The target was a transcription regulator TrmB N-terminal domain-containing protein from Chloroflexota.

Target sequence: MFGSKQGKQQRLDQYEALLAETPLTAAELAYRLGVPRSTVIRDLPLLEERGLLLSEDEEGRLHMFRRWW

Starting antibody Fv, numbered sequentially along each chain: VH: QVQLQQWGAGLLKPSETLSLTCAVYGGSVSGSTWSWIRQPPGKGLEWIGEIDPNGYPDYNPSLKSRVTMSVDTSKNQFSLKVSSVTAADTAVYFCARSSDPLSAMDVWGKGTTVTVSS VL: QSVLTQPPSASGTPGQRVSISCSGSSSKIRILGVWWYQQLPGTAPKLLIFDNNKRPSGVPDRFSGSKSGTSASLAISGLRSEDEADYYCAADVYGVILTVFGTGTKVTVL

Predicted structure:
């Protein structure tokens, strides 16, 4: 029920900024943002709706790429 | 450190509502994500759902129509209800803490055996 | 149908190395890391491995985890009689809040 559009968009901006610097796990993103891991997991598909792709490496880190199609 | 004590009615008739409670000691119920897991006799583990620190629940799609989870911050407890039970709901039910830094269920209750008569 | 498949059993003699595989049943299901739980007879599960290969404090280093591609593995080196238990992998499914457990492996110490 919570998670206003402004608050959610701020989280998505933060994920984008963090993943642009280095690949991170969902747990690391949660720690950095001070939110539950479940919030991060729920947010990831919304980040992809911004035209980005997320790929998990063998260490569980998410690599971000821009999807141009 | 954090310890969980769970209880609830262990014997139910079909169509009744299962109600289980888990009390949190050595920590705050508001500080973590809390989960319920069940294990039918002789079978594997099945995740029922979780409730996050903000009180927002997420349920296994296979069960979500019958499941309700809640938190009582005044009692430092969280609870599970499963409506319209059948014999297929017979299982040991565990409560657990999901630690965000570990992204894992790192503290477990001892389990409550629930039997639904046939 | 989100299923993580494990062998139903594995065995070894004391001192041997036992490995348990864990793999997804569908290439359409993306998972976020793999956890391993040990369940001794008559007890609640205990966390052994988180994030593919990390051990919580108190878990001996003879327990190790790995993930390669779509498969994960738990290895128990220096097998001991107290390692006789059921072992479950678990993972979160990408894009939804859903934890799935593996089918479970009974490890027997001969």
């Amino acid at each position: 029920m919570f998670g206003s559009k402004q608050g959610k968009q701020q989280r998505l901006d933060q994920y984008e900024a963090l993943l642009a610097e280095t690949p991170l796990t969902a747990a690391e993103l949660a720690y950095r943002l001070g939110v539950p891991r479940s919030t991060v997991i729920r947010d990831l598909p919304l980040l992809e709706e911004r035209g980005l792709l997320l790929s998990e490496d063998e260490e569980g880190r998410l690599h971000m790429f821009r999807r141009w199609w | 450190q954090v310890q969980l004590q769970q209880w609830g009615a262990g014997l139910l008739k079909p169509s009744e509502t299962l109600s289980l409670t888990c009390a949190v000691y050595g920590g705050s119920v508001s500080g973590s994500t809390w989960s319920w897991i069940r294990q039918p006799p002789g079978k594997g583990l099945e995740w029922i759902g979780e409730i996050d620190p903000n009180g927002y629940p997420d349920y296994n799609p296979s069960l979500k129509s019958r499941v309700t989870m809640s938190v009582d911050t005044s009692k430092n407890q969280f609870s599970l209800k499963v409506s319209s039970v059948t014999a297929a709901d017979t299982a040991v039910y565990f409560c657990a803490r999901s630690s965000d830094p570990l992204s894992a269920m790192d503290v477990w209750g001892k389990g409550t055996t629930v039997t639904v008569s046939s | 149908q989100s299923v993580l498949t494990q062998p139903p059993s594995a065995s070894g003699t004391p001192g041997q190395r036992v490995s348990i595989s864990c793999s997804g049943s569908s290439s359409k299901i993306r998972i976020l890391g793999v956890w391993w739980y040990q369940q001794l007879p008559g007890t609640a599960p205990k966390l052994l491995i988180f994030d593919n290969n990390k051990r919580p404090s108190g878990v001996p280093d003879r327990f190790s985890g790995s993930k390669s591609g779509t498969s994960a593995s738990l290895a128990i080196s220096g097998l001991r009689s107290e390692d006789e238990a059921d072992y479950y992998c678990a993972a979160d499914v990408y894009g939804v809040i859903l934890t799935v457990f593996g089918t479970g492996t009974k490890v027997t110490v001969l």

All structures, and every gain, loss or lack of change described, were computed rather than measured.

The first candidate combined heavy-chain p.Asp52Tyr in CDR-H2 with light-chain p.Arg30Ser in CDR-L1, and ranked worse than the starting design, which served as the reference. Both substitutions removed a charge, but neither antibody could be placed reliably on the target, so contacts offered no explanation.

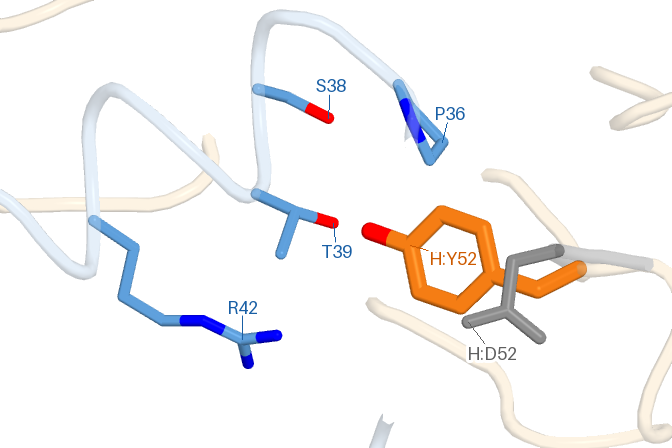
Heavy-chain p.Asp52Tyr near target Pro36, Ser38 and Arg42, with the old side chain gray, the new one orange and target residues blue. In every panel, a dashed line is a polar contact in that particular model; the text follows the consensus of the predictions, so the two can differ.

Heavy-chain p.Asp100Trp in CDR-H3, with light-chain p.Arg30His and the CDR-L3 substitution p.Tyr94Val, was predicted to be deleterious. Aromatic bulk was added to one loop and removed from another, and the binding mode remained uncertain.

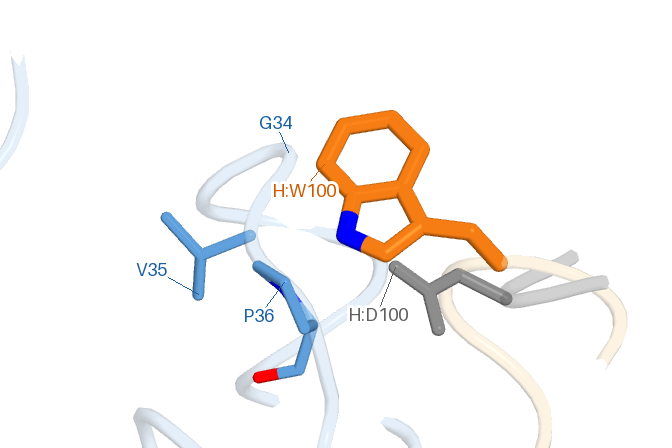
Heavy-chain p.Asp100Trp beside target Gly34, Val35 and Pro36.

A candidate carrying heavy-chain p.Ser103Gly and light-chain p.Arg30Gly and p.Gly95Pro scored below the reference. Glycine loosens a backbone and proline restricts it, but no dependable model showed whether that mattered here.

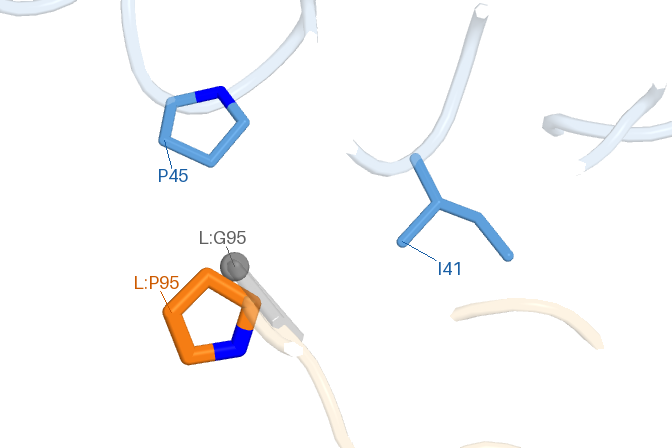
Light-chain p.Gly95Pro beside target Ile41 and Pro45.

Heavy-chain p.Ser103Glu with light-chain p.Asp92Tyr and p.Tyr94Trp underperformed in silico. CDR-H3 gained an acid and CDR-L3 gained bulk, without the antibody settling into a clear orientation.

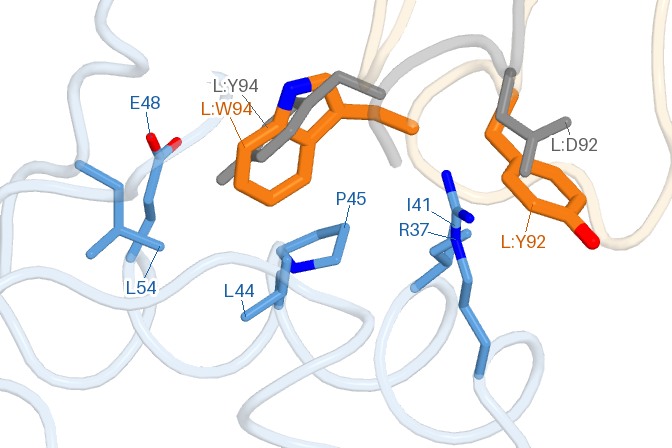
Light-chain p.Asp92Tyr and p.Tyr94Trp near target Arg37, Ile41, Leu44 and Glu48.

Light-chain p.Arg30Gly, p.Tyr94Phe and p.Gly95Pro together ranked worse. Again there were no trustworthy contacts to interpret, and the starting design remained the reference.

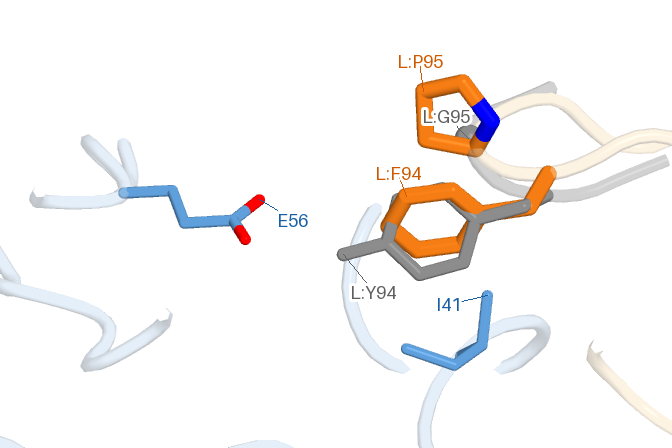
Light-chain p.Tyr94Phe and p.Gly95Pro with target Ile41 and Glu56.

Heavy-chain p.Tyr56Glu and p.Asp100Asn, with light-chain p.Asp92Glu, scored far above the reference. The model now showed a defined interface. Light-chain Glu92 formed a salt bridge with target Arg37 and lay against target Ile41. Heavy-chain Asn100 rested on target Pro36 and hydrogen-bonded to the Arg37 backbone, while heavy-chain Glu56 only grazed target Arg42. Unlike aspartate, the asparagine side chain can donate a hydrogen bond, which may have suited this stretch of backbone, although no substitution was tested alone. All three were carried into the new reference.

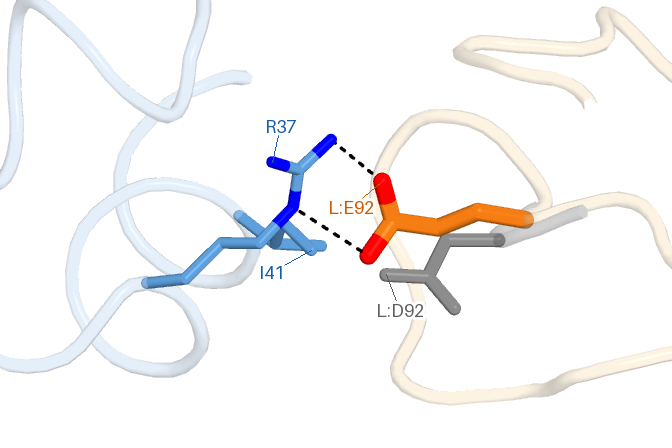
Light-chain p.Asp92Glu beside target Arg37 and Ile41.

Heavy-chain p.Pro101Trp with light-chain p.Arg30Tyr and p.Glu92Asp was predicted to be strongly deleterious. In the reference, heavy-chain Pro101 lay on target Ala27 and hydrogen-bonded through its backbone to Arg37. Light-chain Arg30 formed salt bridges with target Glu48 and Glu56 and a hydrogen bond to the Leu54 backbone. Tyrosine could not supply that charge, and tryptophan may have distorted CDR-H3. With no reliable placement, the effect of shortening the acid at light-chain 92 was unresolved.

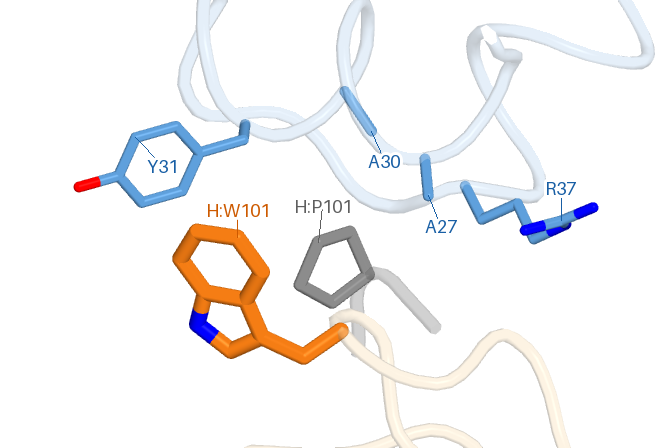
Heavy-chain p.Pro101Trp near target Ala27, Tyr31 and Arg37.

Pairing heavy-chain p.Asp58Tyr with light-chain p.Ile31Arg gave a candidate that ranked far worse. Heavy-chain 58 exchanged its salt bridge to target Arg42 for a hydrogen bond and packing against Ser38 and Arg42. Light-chain 31, formerly just brushing target Glu56, now paired with Glu48 and bonded to the Leu54 backbone, a bond that light-chain Arg30 lost. Heavy-chain Pro101 and Leu102 also lost their backbone bonds to target Arg37. New hydrogen bonds elsewhere to target Arg37 and Glu56 apparently did not compensate.

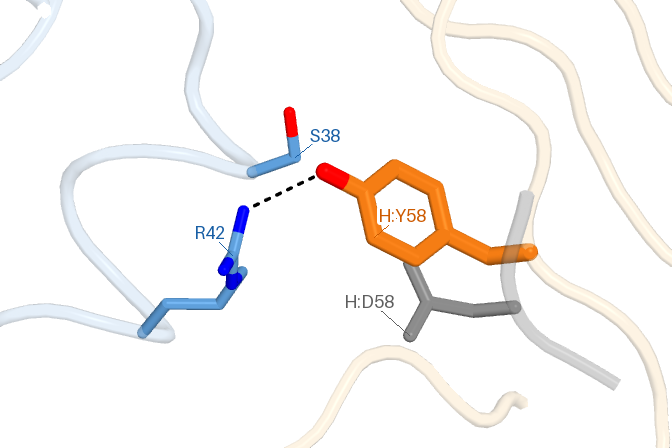
Heavy-chain p.Asp58Tyr beside target Ser38 and Arg42.

Heavy-chain p.Pro53Val and light-chain p.Glu92Met were predicted to destabilize the complex greatly. The proline had rested on target Pro36, and the glutamate had balanced the charge of target Arg37. Methionine offers similar length without charge, so the missing salt bridge plausibly contributed to the loss of a defined binding mode.

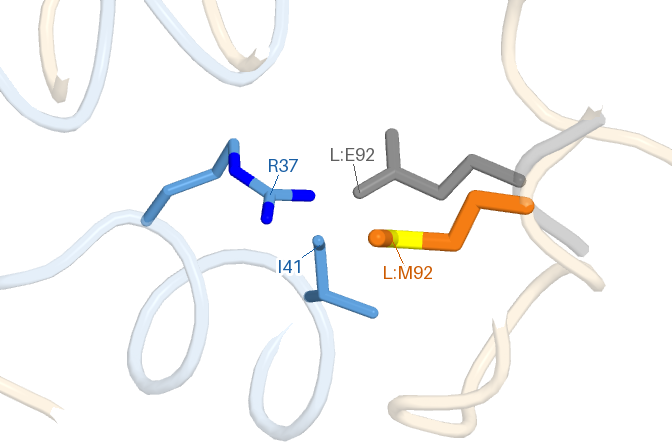
Light-chain p.Glu92Met beside target Arg37 and Ile41.

With light-chain p.Arg30Phe and p.Tyr94Thr, the next candidate scored far below the reference and could not be positioned reliably. Light-chain Tyr94 had covered target Leu44 and hydrogen-bonded to Glu48. Threonine was probably too short to cover that surface, and phenylalanine could not replace the arginine's salt bridges.

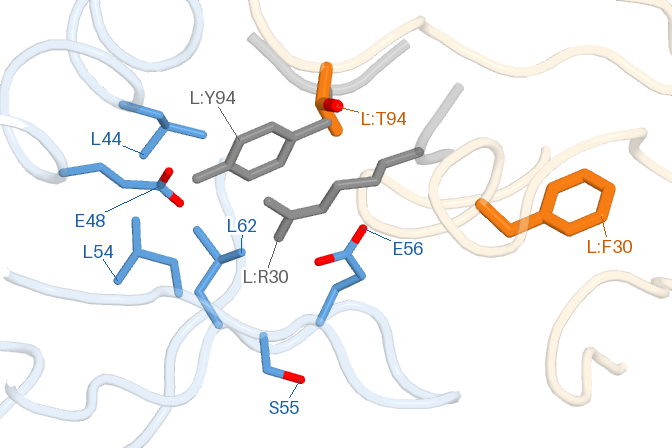
Light-chain p.Arg30Phe and p.Tyr94Thr near target Leu44, Glu48, Leu54 and Glu56.

Heavy-chain p.Pro53Tyr and p.Glu56Ile, with light-chain p.Val96Tyr, underperformed badly in silico. The replaced glutamate and valine had made only marginal contact with target Arg42 and Ile41, respectively. Losing the proline against target Pro36, or crowding by either tyrosine, might explain the result, but the model was too uncertain to tell.

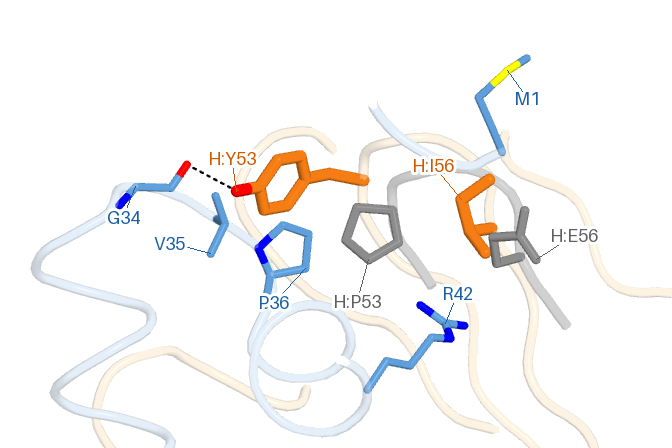
Heavy-chain p.Pro53Tyr and p.Glu56Ile near target Val35, Pro36 and Arg42.

Heavy-chain p.Asp52Asn and p.Pro101Ile, joined by light-chain p.Gly95Leu, ranked far worse and left no credible complex. Heavy-chain Asp52 had hydrogen-bonded to target Ser38 and paired with Arg42, while light-chain Gly95 had skimmed target Ile41 and Pro45. The lost charge, the lost proline and the added bulk could not be separated as causes.

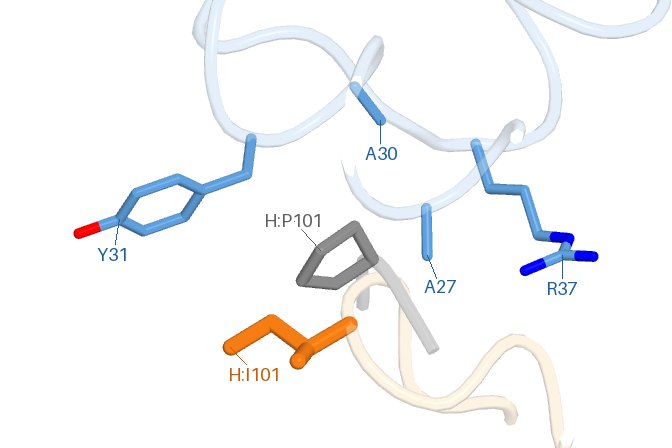
Heavy-chain p.Pro101Ile near target Ala27, Tyr31 and Arg37.

The light-chain pair p.Lys54Glu, in CDR-L2, and p.Tyr94Leu was predicted to be highly deleterious. The lysine had just reached target Glu59, so an acid there may have been repelled. Leucine lacked both the ring and the hydroxyl that had met target Leu44 and Glu48. The candidate's own contacts were indeterminate.

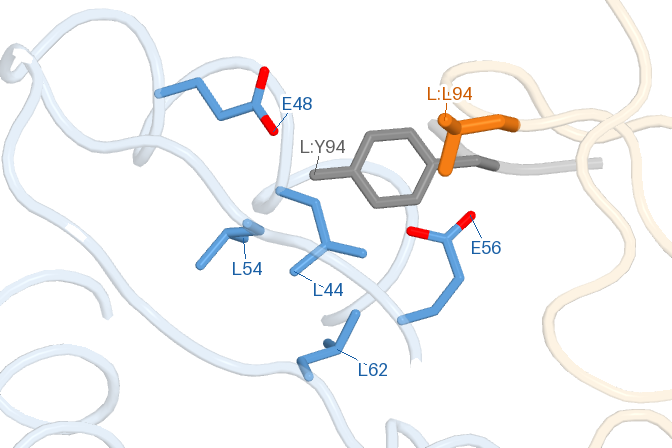
Light-chain p.Tyr94Leu near target Leu44, Glu48 and Leu54.

Light-chain p.Asp51Glu with p.Tyr94Phe was predicted to be about neutral. Position 51 lost its salt bridge to target Arg37, leaving glancing contacts with Thr25, Ala27 and Glu59. Phenylalanine gave up the hydrogen bond to target Glu48 but lay against Leu44, Pro45, Glu48 and Leu54, suggesting that the ring mattered more than the hydroxyl. Heavy-chain residues 100 to 102 lost hydrogen bonds to target Arg37, while heavy-chain Ser103 gained one. The reference was retained.

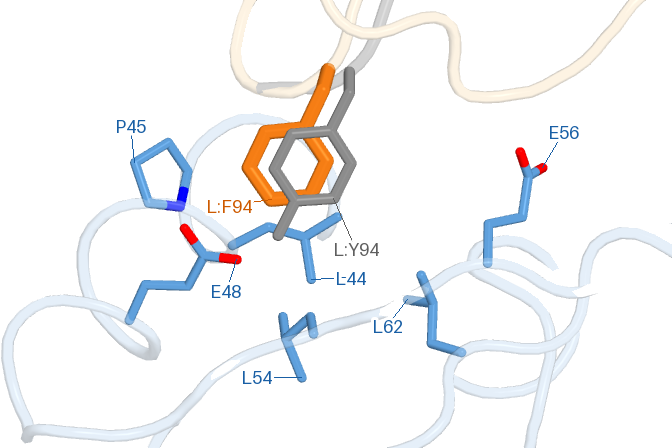
Light-chain p.Tyr94Phe among target Leu44, Pro45, Glu48 and Leu54.

Heavy-chain p.Asn100Pro with light-chain p.Asp51Trp and p.Glu92Lys scored far below the reference. All three replaced residues had engaged target Arg37. No dependable structure emerged, but removing a hydrogen-bonding amide and two acids while introducing a positive charge probably made the site inhospitable to arginine.

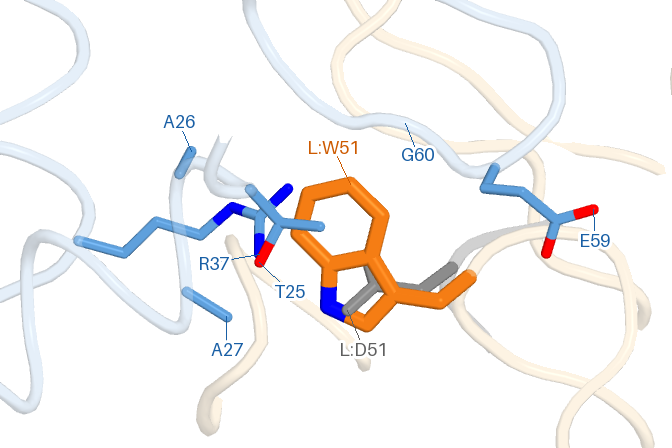
Light-chain p.Asp51Trp near target Ala27, Arg37 and Glu59.

Heavy-chain p.Asp52Gln with light-chain p.Arg30His and p.Gly95Val was predicted to destabilize the complex severely. Histidine, shorter than arginine and mostly uncharged, was unlikely to preserve the salt bridges to target Glu48 and Glu56. With the orientation unresolved, the lost acid near target Arg42 and the added bulk near target Ile41 also remained possible causes.

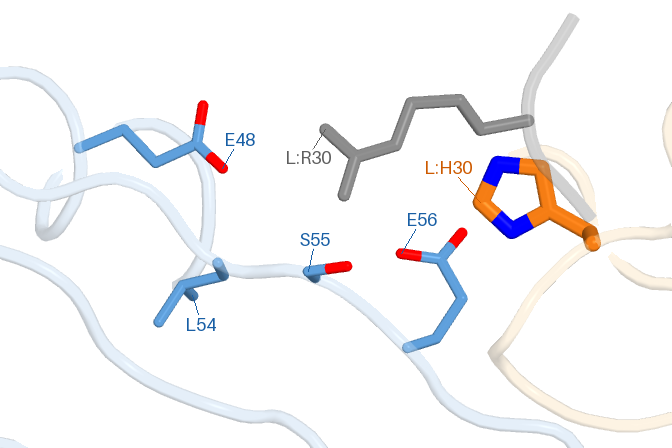
Light-chain p.Arg30His near target Glu48, Leu54 and Glu56.

Heavy-chain p.Glu56Arg with light-chain p.Asn53Arg and p.Ile97Ala outperformed the reference in silico. Where light-chain Asn53 had hydrogen-bonded to target Glu59, arginine formed salt bridges with both Glu58 and Glu59. Light-chain Ala97 kept the isoleucine's contact with target Ser38 but not those with Ile41 and Arg42, and heavy-chain Arg56 lay against target Arg42 despite their like charges. Hydrogen bonds were gained at target Glu56 and Asp57 and lost at Arg37 and Ser38. Better pairing with the acidic loop may have outweighed the costs, though it was not isolated. This candidate became the reference.

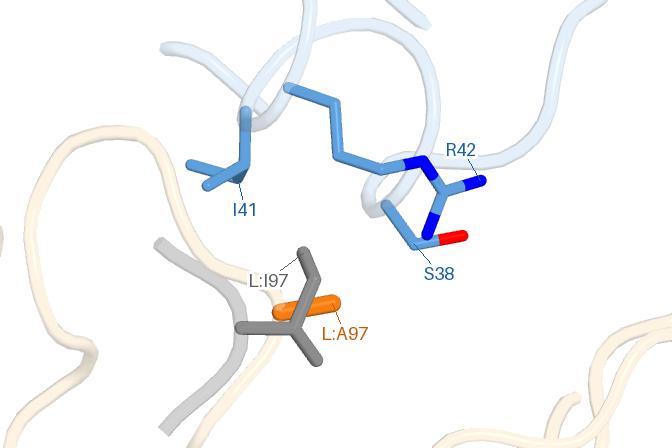
Light-chain p.Ile97Ala near target Ser38, Ile41 and Arg42.

Heavy-chain p.Ser103Pro with light-chain p.Glu92Asp was predicted to be beneficial. The serine had touched and hydrogen-bonded to target Arg37; proline bonded to it through the backbone and rested on target Ala27, perhaps also stiffening CDR-H3. Light-chain Asp92 preserved the salt bridge to target Arg37 and the contact with Ile41, suggesting that either acid could serve. Heavy-chain Glu50 gained a salt bridge to target Arg37, and heavy-chain Asn100 reached target Tyr31 and the Val35 backbone, although some light-chain packing against target Arg37 and Glu48 was lost. Both substitutions were kept.

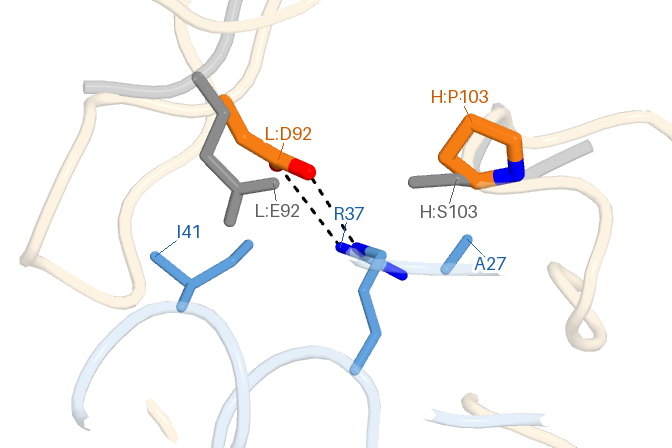
Heavy-chain p.Ser103Pro and light-chain p.Glu92Asp near target Ala27, Arg37 and Ile41.

That candidate was the best overall, ranking far above the start with a confidently modelled interface. It carried heavy-chain p.Tyr56Arg, p.Asp100Asn and p.Ser103Pro and light-chain p.Asn53Arg and p.Ile97Ala, while light-chain 92 had returned to aspartate.

Final sequence: VH: QVQLQQWGAGLLKPSETLSLTCAVYGGSVSGSTWSWIRQPPGKGLEWIGEIDPNGRPDYNPSLKSRVTMSVDTSKNQFSLKVSSVTAADTAVYFCARSSNPLPAMDVWGKGTTVTVSS VL: QSVLTQPPSASGTPGQRVSISCSGSSSKIRILGVWWYQQLPGTAPKLLIFDNRKRPSGVPDRFSGSKSGTSASLAISGLRSEDEADYYCAADVYGVALTVFGTGTKVTVL

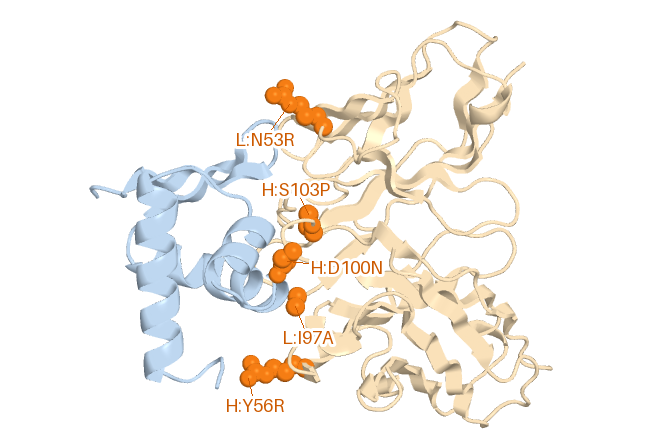
The final complex, with the target pale blue, the binder pale orange and side chains that differ from the start as orange spheres.

The predictions favored a binder that matched both charged regions of the target. Target Arg37 was met by acids at heavy-chain 50 and light-chain 92 and by CDR-H3 hydrogen bonds, and target Arg42 by heavy-chain Asp58. The target's acids called for basic partners: light-chain Arg30 for Glu48, light-chain Lys67 for Glu56, and light-chain Arg53 for Glu58 and Glu59.

Around these charges, the models favored compact prolines at heavy-chain 53, 101 and 103, a neutral amide at heavy-chain 100, and tyrosine or phenylalanine at light-chain 94 over target Leu44 and Pro45. They disfavored candidates that removed light-chain Arg30, took the acid from light-chain 92 or heavy-chain 58, replaced the interface prolines with larger residues, or lost the ring at light-chain 94. Because substitutions were always made in groups, each of these preferences remained an inference.